Shaping a nanobody against a single-stranded DNA binding protein

An arginine sits on a loop of our target, a single-stranded DNA binding protein, offering a partner a positive charge, hydrogen bonds and a long side chain to lean on. Nearby are a helix bearing acidic residues and another with an exposed tyrosine.

The target sequence: MSIEKRYRLGKSEVAGLGKLYLHGGQALKRDELDLTNPEYAVFAKLAWFGLAQRETEQRWSITDLGIAFVEGRARVQSTAVTVDREFSHLEGELVRAGDVNQEFYFEVAA

The starting nanobody: QWQLVESGGGLVQAGGSLRLSCTASGFTFSGNSMGWYRQTAGNEREWVAFISINGITSYADSVKGRFTISRDNAKNTVYLQMNSLKPEDTAVYYCATIDLEGEVVRRYWGQGTPVTVSS

The two are predicted to dock like this:
């Protein structure tokens, strides 16, 4: 019997992504991002949503989807599904960063 | 529809400076972060600099302290000021932004401007 688990994209993922976004195309270790403990704990889940990717074992960069998501231009499905502890697929409604974290705003330059 | 046009490249001696410009049309420039990339023959494009929609900047380690990205939203233009140039900076330089067509996200590129740094 396989075991499915579901993980909604949460405030800590969105906040961590926002910190990564400020570094553009730079590949960084999680320790270099000034993440809170909750943000650090869930950071790797950003890869399931296609919002960040590992460049090396320890170094992360934002994806193009991640950039657009932080900027409020893109949506992702709200829920990641794992099977036997491995990422399987996304499901659920399409959400923007502001839907997940209502306090998450980036100021648009005029 | 969308256009990104780089300019300002050329031949310069090591230690010199160049200012690259990238003028955008066909999209809402102020609502898009902008980046500079560079590419040498036979290699993948390398990220160089990034400026967010609210003006926060970041740089590749190899150019920190020497290059400055800036934007002028009124002119739909992003700049790359390149100081203390090295032969290793020789490349074709591209500006880029994120394009969305419906739900499809892709990076959109200019044509590139060549920069050669001689020793």
């Amino acid at each position: 019997m396989s075991i499915e688990k579901r993980y909604r994209l949460g405030k800590s993922e969105v906040a961590g992504l926002g910190k990564l976004y400020l570094h553009g195309g730079q590949a960084l270790k999680r320790d270099e991002l000034d993440l809170t403990n909750p943000e650090y704990a869930v950071f790797a889940k950003l890869a399931w949503f296609g919002l960040a990717q590992r460049e090396t074992e320890q170094r992360w960069s934002i994806t193009d989807l991640g950039i657009a998501f932080v900027e409020g231009r893109a949506r992702v499905q709200s829920t990641a599904v794992t099977v036997d502890r491995e990422f399987s697929h996304l499901e659920g409604e399409l959400v923007r960063a502001g839907d997940v974290n209502q306090e998450f705003y980036f100021e648009v330059a005029a | 529809q969308w256009q990104l046009v780089e300019s300002g490249g050329g031949l310069v001696q090591a230690g010199g400076s160049l200012r690259l410009s990238c003028t955008a049309s066909g999209f809402t420039f102020s609502g898009n972060s902008m980046g500079w990339y560079r590419q040498t023959a036979g290699n993948e494009r390398e990220w160089v600099a990034f400026i967010s929609i609210n003006g926060i900047t970041s740089y590749a380690d190899s150019v920190k302290g020497r290059f400055t990205i800036s934007r002028d939203n009124a002119k739909n233009t992003v700049y790359l000021q390149m100081n203390s140039l090295k032969p290793e900076d020789t490349a074709v330089y591209y500006c880029a932004t994120i394009d969305l067509e419906g739900e499809v996200v892709r990076r959109y590129w200019g044509q590139g401007t060549p920069v050669t740094v001689s020793s």

The structures here are modeled, so read every effect on binding as computed rather than measured.

At the start, the binder's first and third recognition loops, CDR1 and CDR3, meet that arginine, Arg73, and the target helix carrying Asp64 and Glu71. CDR2 and the adjoining framework cover the target from Tyr21 to Gln26. Each design makes substitutions in the best binder so far, the working design.

The first design changes Ser58 to Asp in CDR2, and predicted affinity decreases sharply. The serine hydrogen bonds to the backbone of target His23 and Gly24, whereas the variant cannot be placed reliably. Aspartate may be unsuitable because it brings a charge close to the backbone and cannot donate a hydrogen bond.

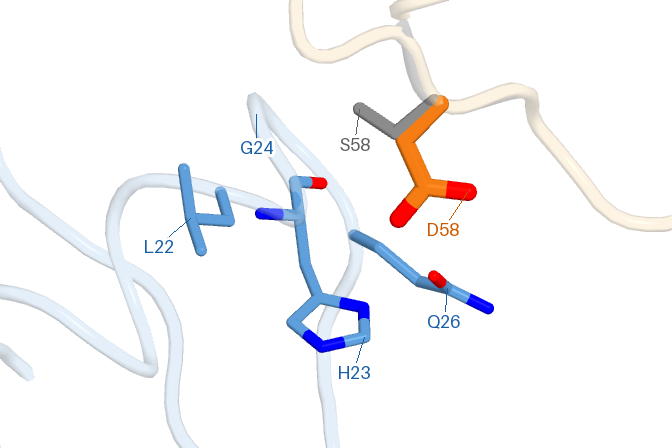
Ser58 to Asp, overlaid on the earlier pose, with the old side chain gray, the new one orange and target residues, including His23 and Gly24, blue. The close-ups each come from a single predicted structure, whose polar contacts are dashed; the text counts only contacts that most of the models share.

Next come Phe50 to Tyr in CDR2 with Ile98 to Lys and Leu100 to Gln in CDR3, a set computed to be highly unfavorable. Phe50 rests on target Tyr21 and Gly24, Ile98 on Asp64 and Ile67, and Leu100 on Ala68, Arg73 and Ala74. All become more polar, which may be why no convincing complex emerges.

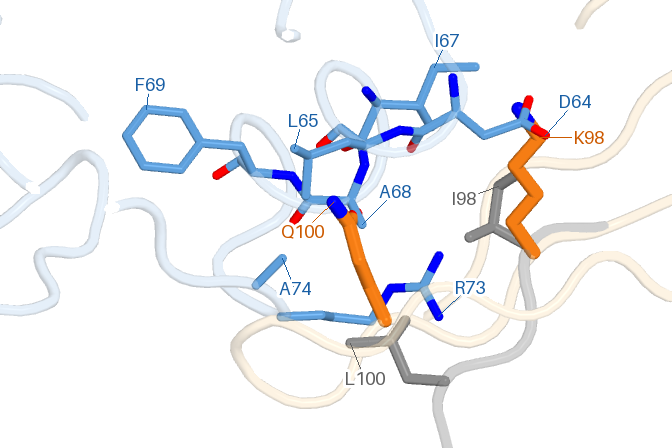
Ile98 to Lys and Leu100 to Gln, overlaid near target Ile67 and Arg73.

Phe50 to Trp, alone, scores far below the working design. Tryptophan is still aromatic, but the binder's position becomes uncertain, suggesting that the space by target Tyr21 and Gly24 cannot take a double ring.

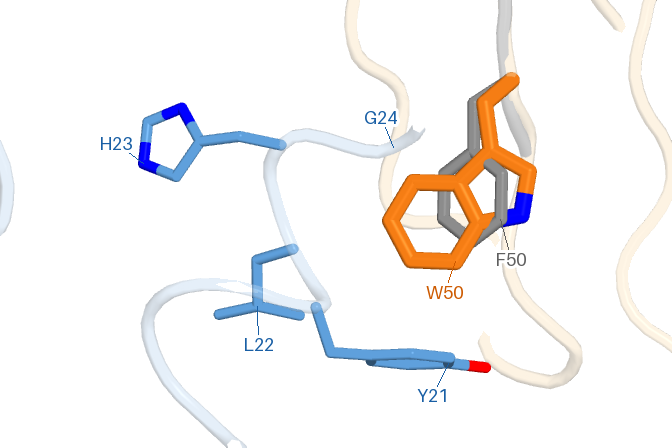
Phe50 to Trp, overlaid near target Tyr21 and Gly24.

With Ser30 to Arg in CDR1, Asn54 to Gly in CDR2 and Glu103 to Gly in CDR3, the nanobody is expected to be a much weaker binder. It finds no dependable fit. Ser30 and Asn54 have little contact to lose, so Glu103's salt bridge to target Arg75 is a plausible cost, though the glycines could also loosen their loops.

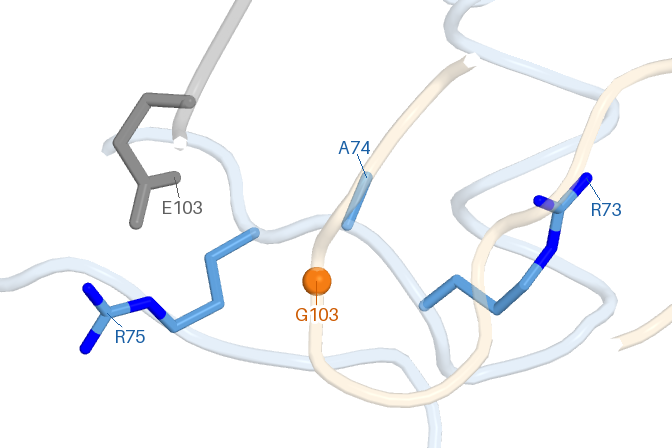
Glu103 to Gly, overlaid near target Arg75.

Tyr59 to Ser in CDR2, with Val105 to Leu and Arg107 to His in CDR3, is predicted to be very harmful. Tyr59 only grazes target Gln26, but Val105 lies against target Asp64 and Leu65, and Arg107 forms a salt bridge with that aspartate. The new arrangement is unresolved, though a mostly neutral histidine would probably lose the charge pairing.

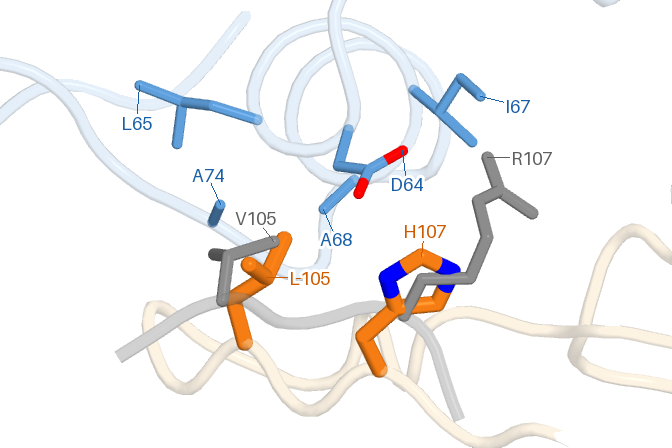
Val105 to Leu and Arg107 to His, overlaid near target Asp64 and Leu65.

Within CDR3, Ile98 to Val, Leu100 to Tyr and Glu103 to Asn together decrease predicted affinity greatly. They shorten one nonpolar side chain, enlarge another and remove the charge facing target Arg75. Any of these could explain the lack of a clear binding position.

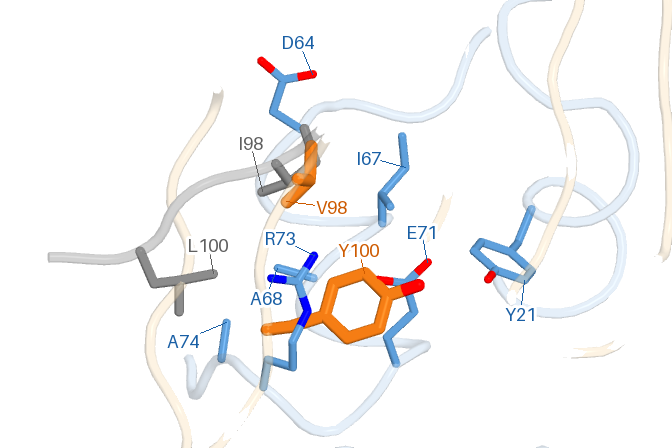
Leu100 to Tyr and Ile98 to Val, overlaid near target Ile67, Ala68 and Arg73.

Ile53 to Thr in CDR2, Ile98 to Pro and Glu103 to Ser are computed to be strongly unfavorable as a group. Ile53 normally touches target Glu71, and Ile98's backbone hydrogen bonds to target Arg73. Proline may distort that backbone, but without a trustworthy complex or separate tests, the cause stays open.

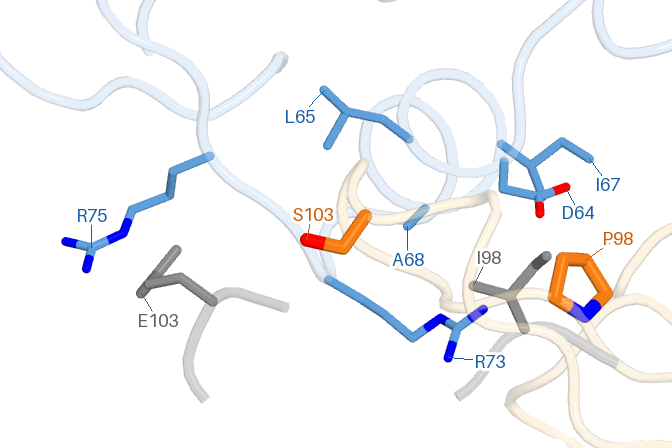
Ile98 to Pro and Glu103 to Ser, overlaid near target Arg73 and Arg75.

A design with Ser30 to Asp, Phe50 to Leu and Ser58 to Pro scores far below the working design. It gives up both the ring against target Tyr21 and the hydroxyl beside target His23, perhaps why it never settles into place.

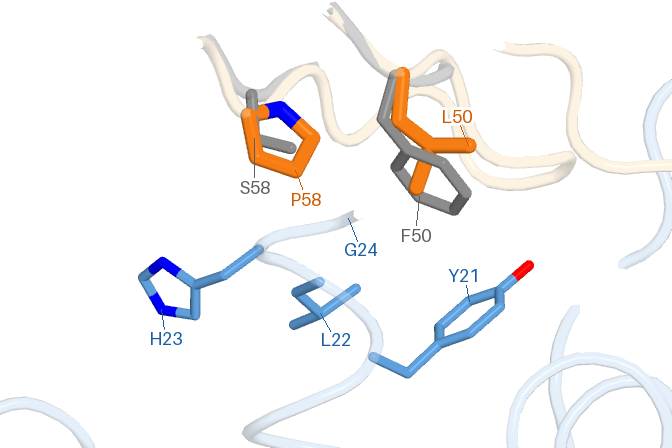
Ser58 to Pro and Phe50 to Leu, overlaid near target Tyr21 through Gly24.

Changing only Phe50 to Thr is predicted to be very harmful. Threonine is probably too small to cover target Tyr21 and Gly24, and the placement is unreliable. Taken with the tryptophan result, this suggests a space closely matched to phenylalanine.

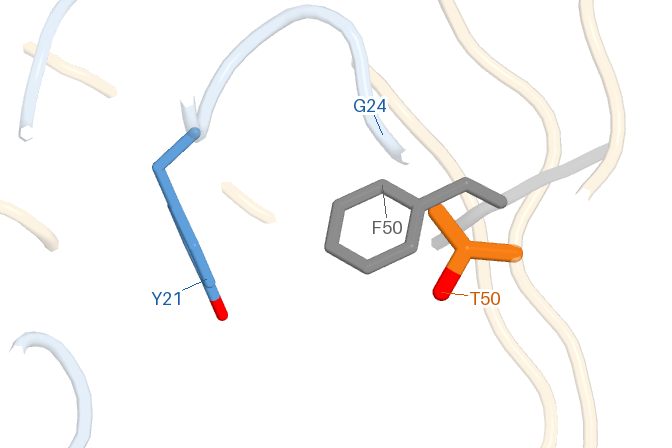
Phe50 to Thr beside target Tyr21 and Gly24.

With Asn32 to Tyr in CDR1, Ile56 to Val in CDR2 and Arg106 to Asn in CDR3, predicted affinity increases. Tyr32 lies against target Arg73 where asparagine made a hydrogen bond, Val56 keeps the contact with target Leu22, and binder position 106 has no lasting partner either way. Target Arg73 also gains a hydrogen bond to Gly31's backbone and a salt bridge to Asp99 of the binder. Ile53's backbone now bonds to target Tyr21, while framework Asp61 loses its bond to target Gln26. Fuller engagement of Arg73 may explain the gain, but no single substitution can claim it. All three enter the working design.

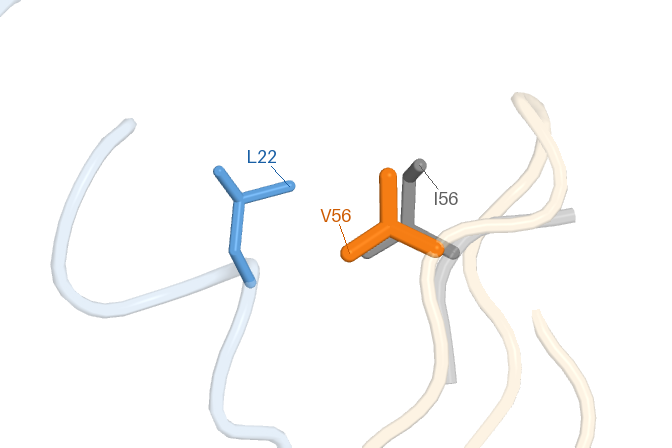
Ile56 to Val beside target Leu22.

Val56 to Leu is expected to give a much weaker binder. Leucine still reaches target Leu22, though framework Trp47 loses touch with target Gly24. These contacts hardly explain so large a drop. The position may prefer side chains that branch near the backbone, as valine and isoleucine do.

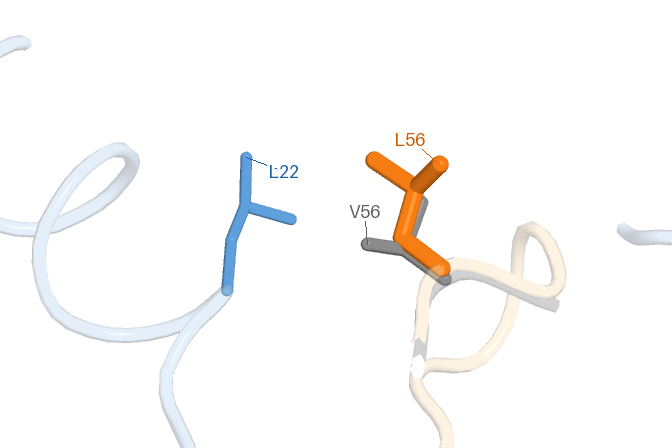
Val56 to Leu beside target Leu22.

Ile98 to Trp is computed to be highly unfavorable. Isoleucine fits against target Asp64 and Ile67, where the bulky indole probably lacks room, and no reliable complex results.

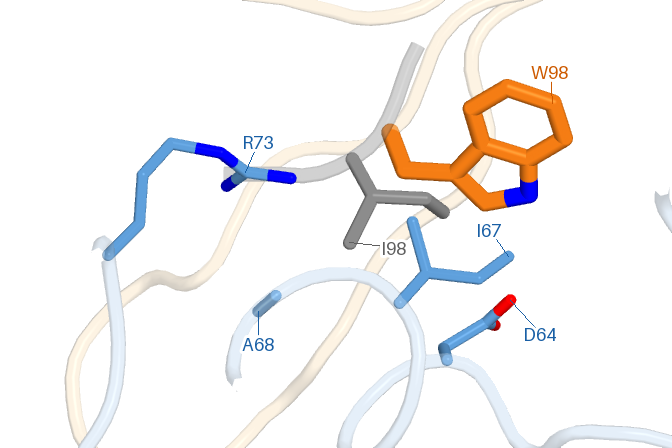
Ile98 to Trp among target Asp64, Ile67 and Arg73.

For Ile53 to Pro, predicted affinity decreases steeply. Isoleucine touches target Glu71 and Phe106 and bonds through its backbone to target Tyr21, while proline keeps no stable contact. The binder shifts, and its Gly31, Ser33 and Ser52 lose interactions with target Arg73, Glu71 and Tyr21, respectively. Proline's rigid ring and missing amide hydrogen are likely causes.

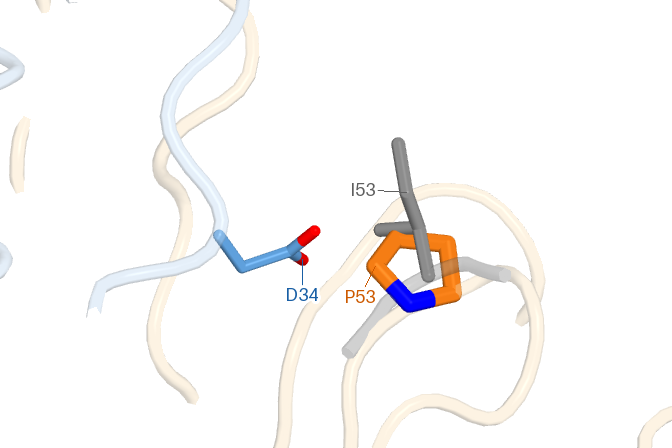
Ile53 to Pro near target Asp34, with the old binder overlaid on the new pose.

Combining Tyr32 to Gln with Ser52 to Phe and Ile53 to Met in CDR2 is predicted to be very harmful. The binding geometry becomes unclear. Phenylalanine may crowd target Tyr21, where little Ser52 sits, although altered packing on target Arg73, Glu71 or Phe106 could matter as much.

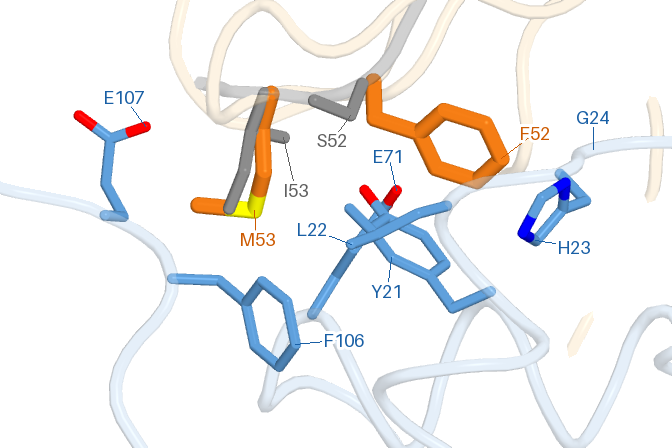
Ile53 to Met and Ser52 to Phe, overlaid near target Tyr21, Glu71 and Phe106.

Gly31 to Trp in CDR1 scores far below the working design. Glycine's backbone bonds to target Arg73, and the variant has no well-defined placement. A large side chain may clash or disfavor the loop shape behind that bond.

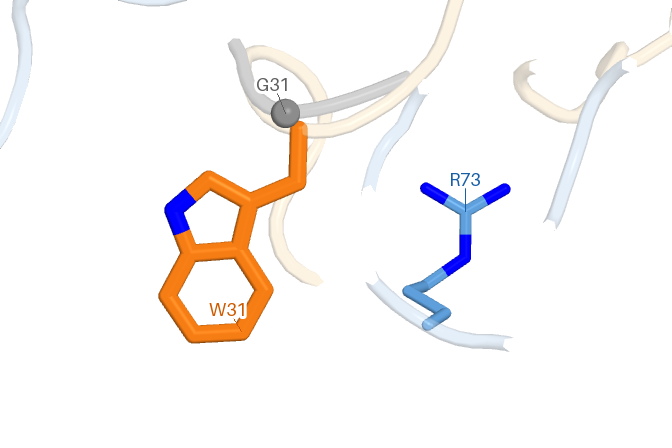
Gly31 to Trp, overlaid near target Arg73.

Asn54 to Arg is computed to be unfavorable. In place of asparagine's contact with target Phe106, arginine bonds to the backbone of target Glu107 and lies along that residue and Ala110. Binder Ser58 gains a bond to the backbone of target Leu22, but Ile53 loses its bond to target Tyr21. The new contacts apparently do not repay the lost ones.

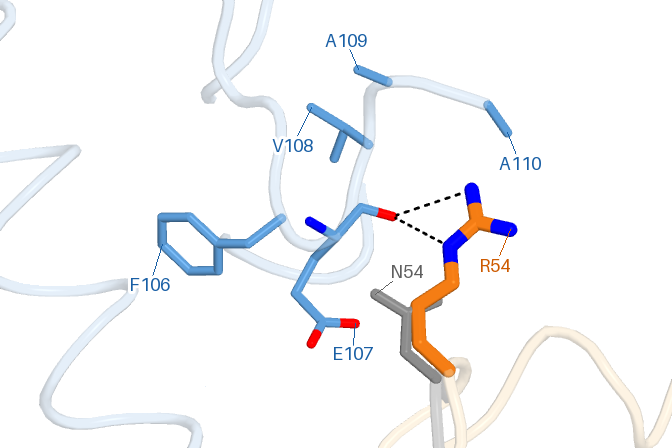
Asn54 to Arg beside target Phe106, Glu107 and Ala110.

Ser58 to Leu, with Asp99 to Tyr and Leu100 to Glu in CDR3, is expected to make a far weaker binder. The set removes the side chains that hydrogen bond to target His23, pair with Arg73's charge and cover Ala74. No credible fit remains, and the effects cannot be separated.

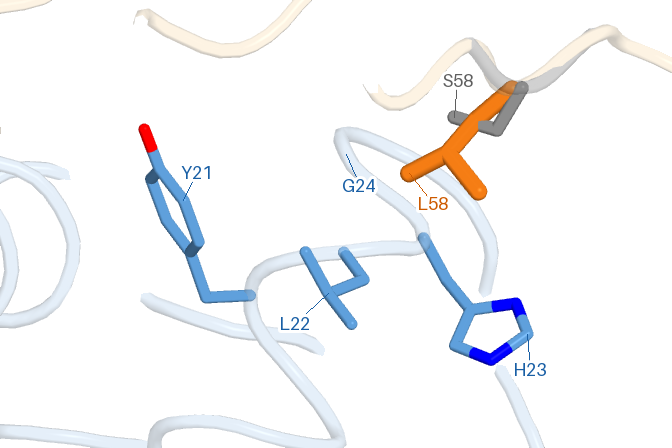
Ser58 to Leu, overlaid near target His23 and Gly24.

Tyr32 to His is predicted to be helpful. Histidine both rests against target Arg73, as tyrosine does, and hydrogen bonds to it, as the original asparagine does. That combination seems to outweigh losing binder Asp99's salt bridge to the arginine and Trp47's contact with target Gly24. His32 joins the working design.

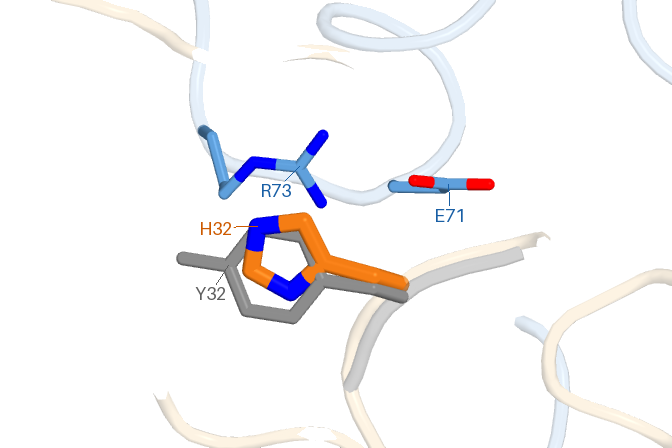
Tyr32 to His beside target Glu71 and Arg73.

With Ile98 to Lys, now on its own, predicted affinity decreases sharply. Target Asp64 might look like a partner for lysine, yet the variant cannot be positioned with any certainty. Compact nonpolar packing against target Asp64 and Ile67 probably matters more than an opposite charge.

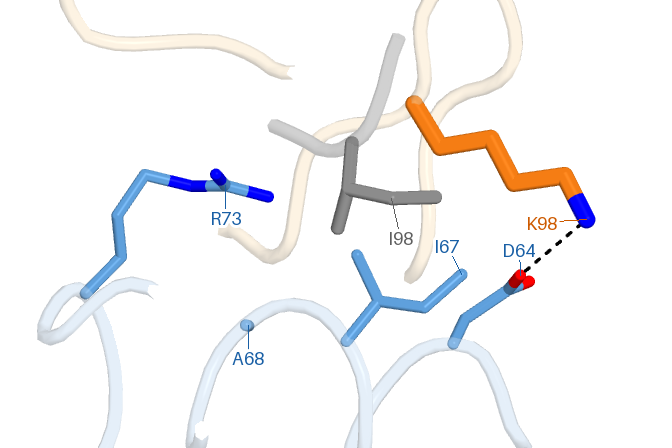
Ile98 to Lys among target Asp64, Ile67 and Arg73.

The best design overall carries Asn32 to His, Ile56 to Val and Arg106 to Asn, and its predicted affinity is far above that of the start.

Its sequence: QWQLVESGGGLVQAGGSLRLSCTASGFTFSGHSMGWYRQTAGNEREWVAFISINGVTSYADSVKGRFTISRDNAKNTVYLQMNSLKPEDTAVYYCATIDLEGEVVNRYWGQGTPVTVSS

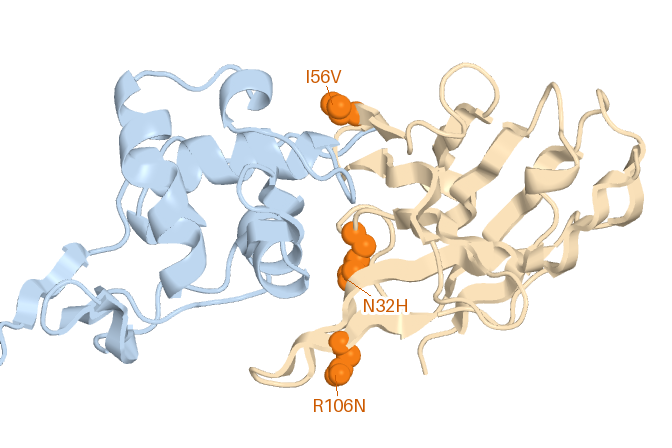
The whole final complex, with the target pale blue, the binder pale orange and side chains that differ from the start as orange spheres.

The predictions favor a binder that surrounds target Arg73, using a ring that can hydrogen bond at position 32, backbone bonds from Gly31 and Ile98, and nonpolar packing from Leu100. Along target Tyr21 to Gly24, they favor phenylalanine at binder position 50, valine over leucine at 56, and a small hydroxyl at 58. Isoleucine suits 53, against target Glu71 and Phe106, and 98, against Asp64 and Ile67. The best model also keeps Ser33 bonded to target Glu71, and salt bridges from Glu103 to target Arg75 and Arg107 to target Asp64, though none of these is tested alone.

The predictions argue against tryptophan at binder positions 31, 50 and 98, threonine at 50, proline at 53, and the charges tried at 54, 58 and 98. On this surface, they favor close fit and preserved backbone hydrogen bonds over added bulk or charge.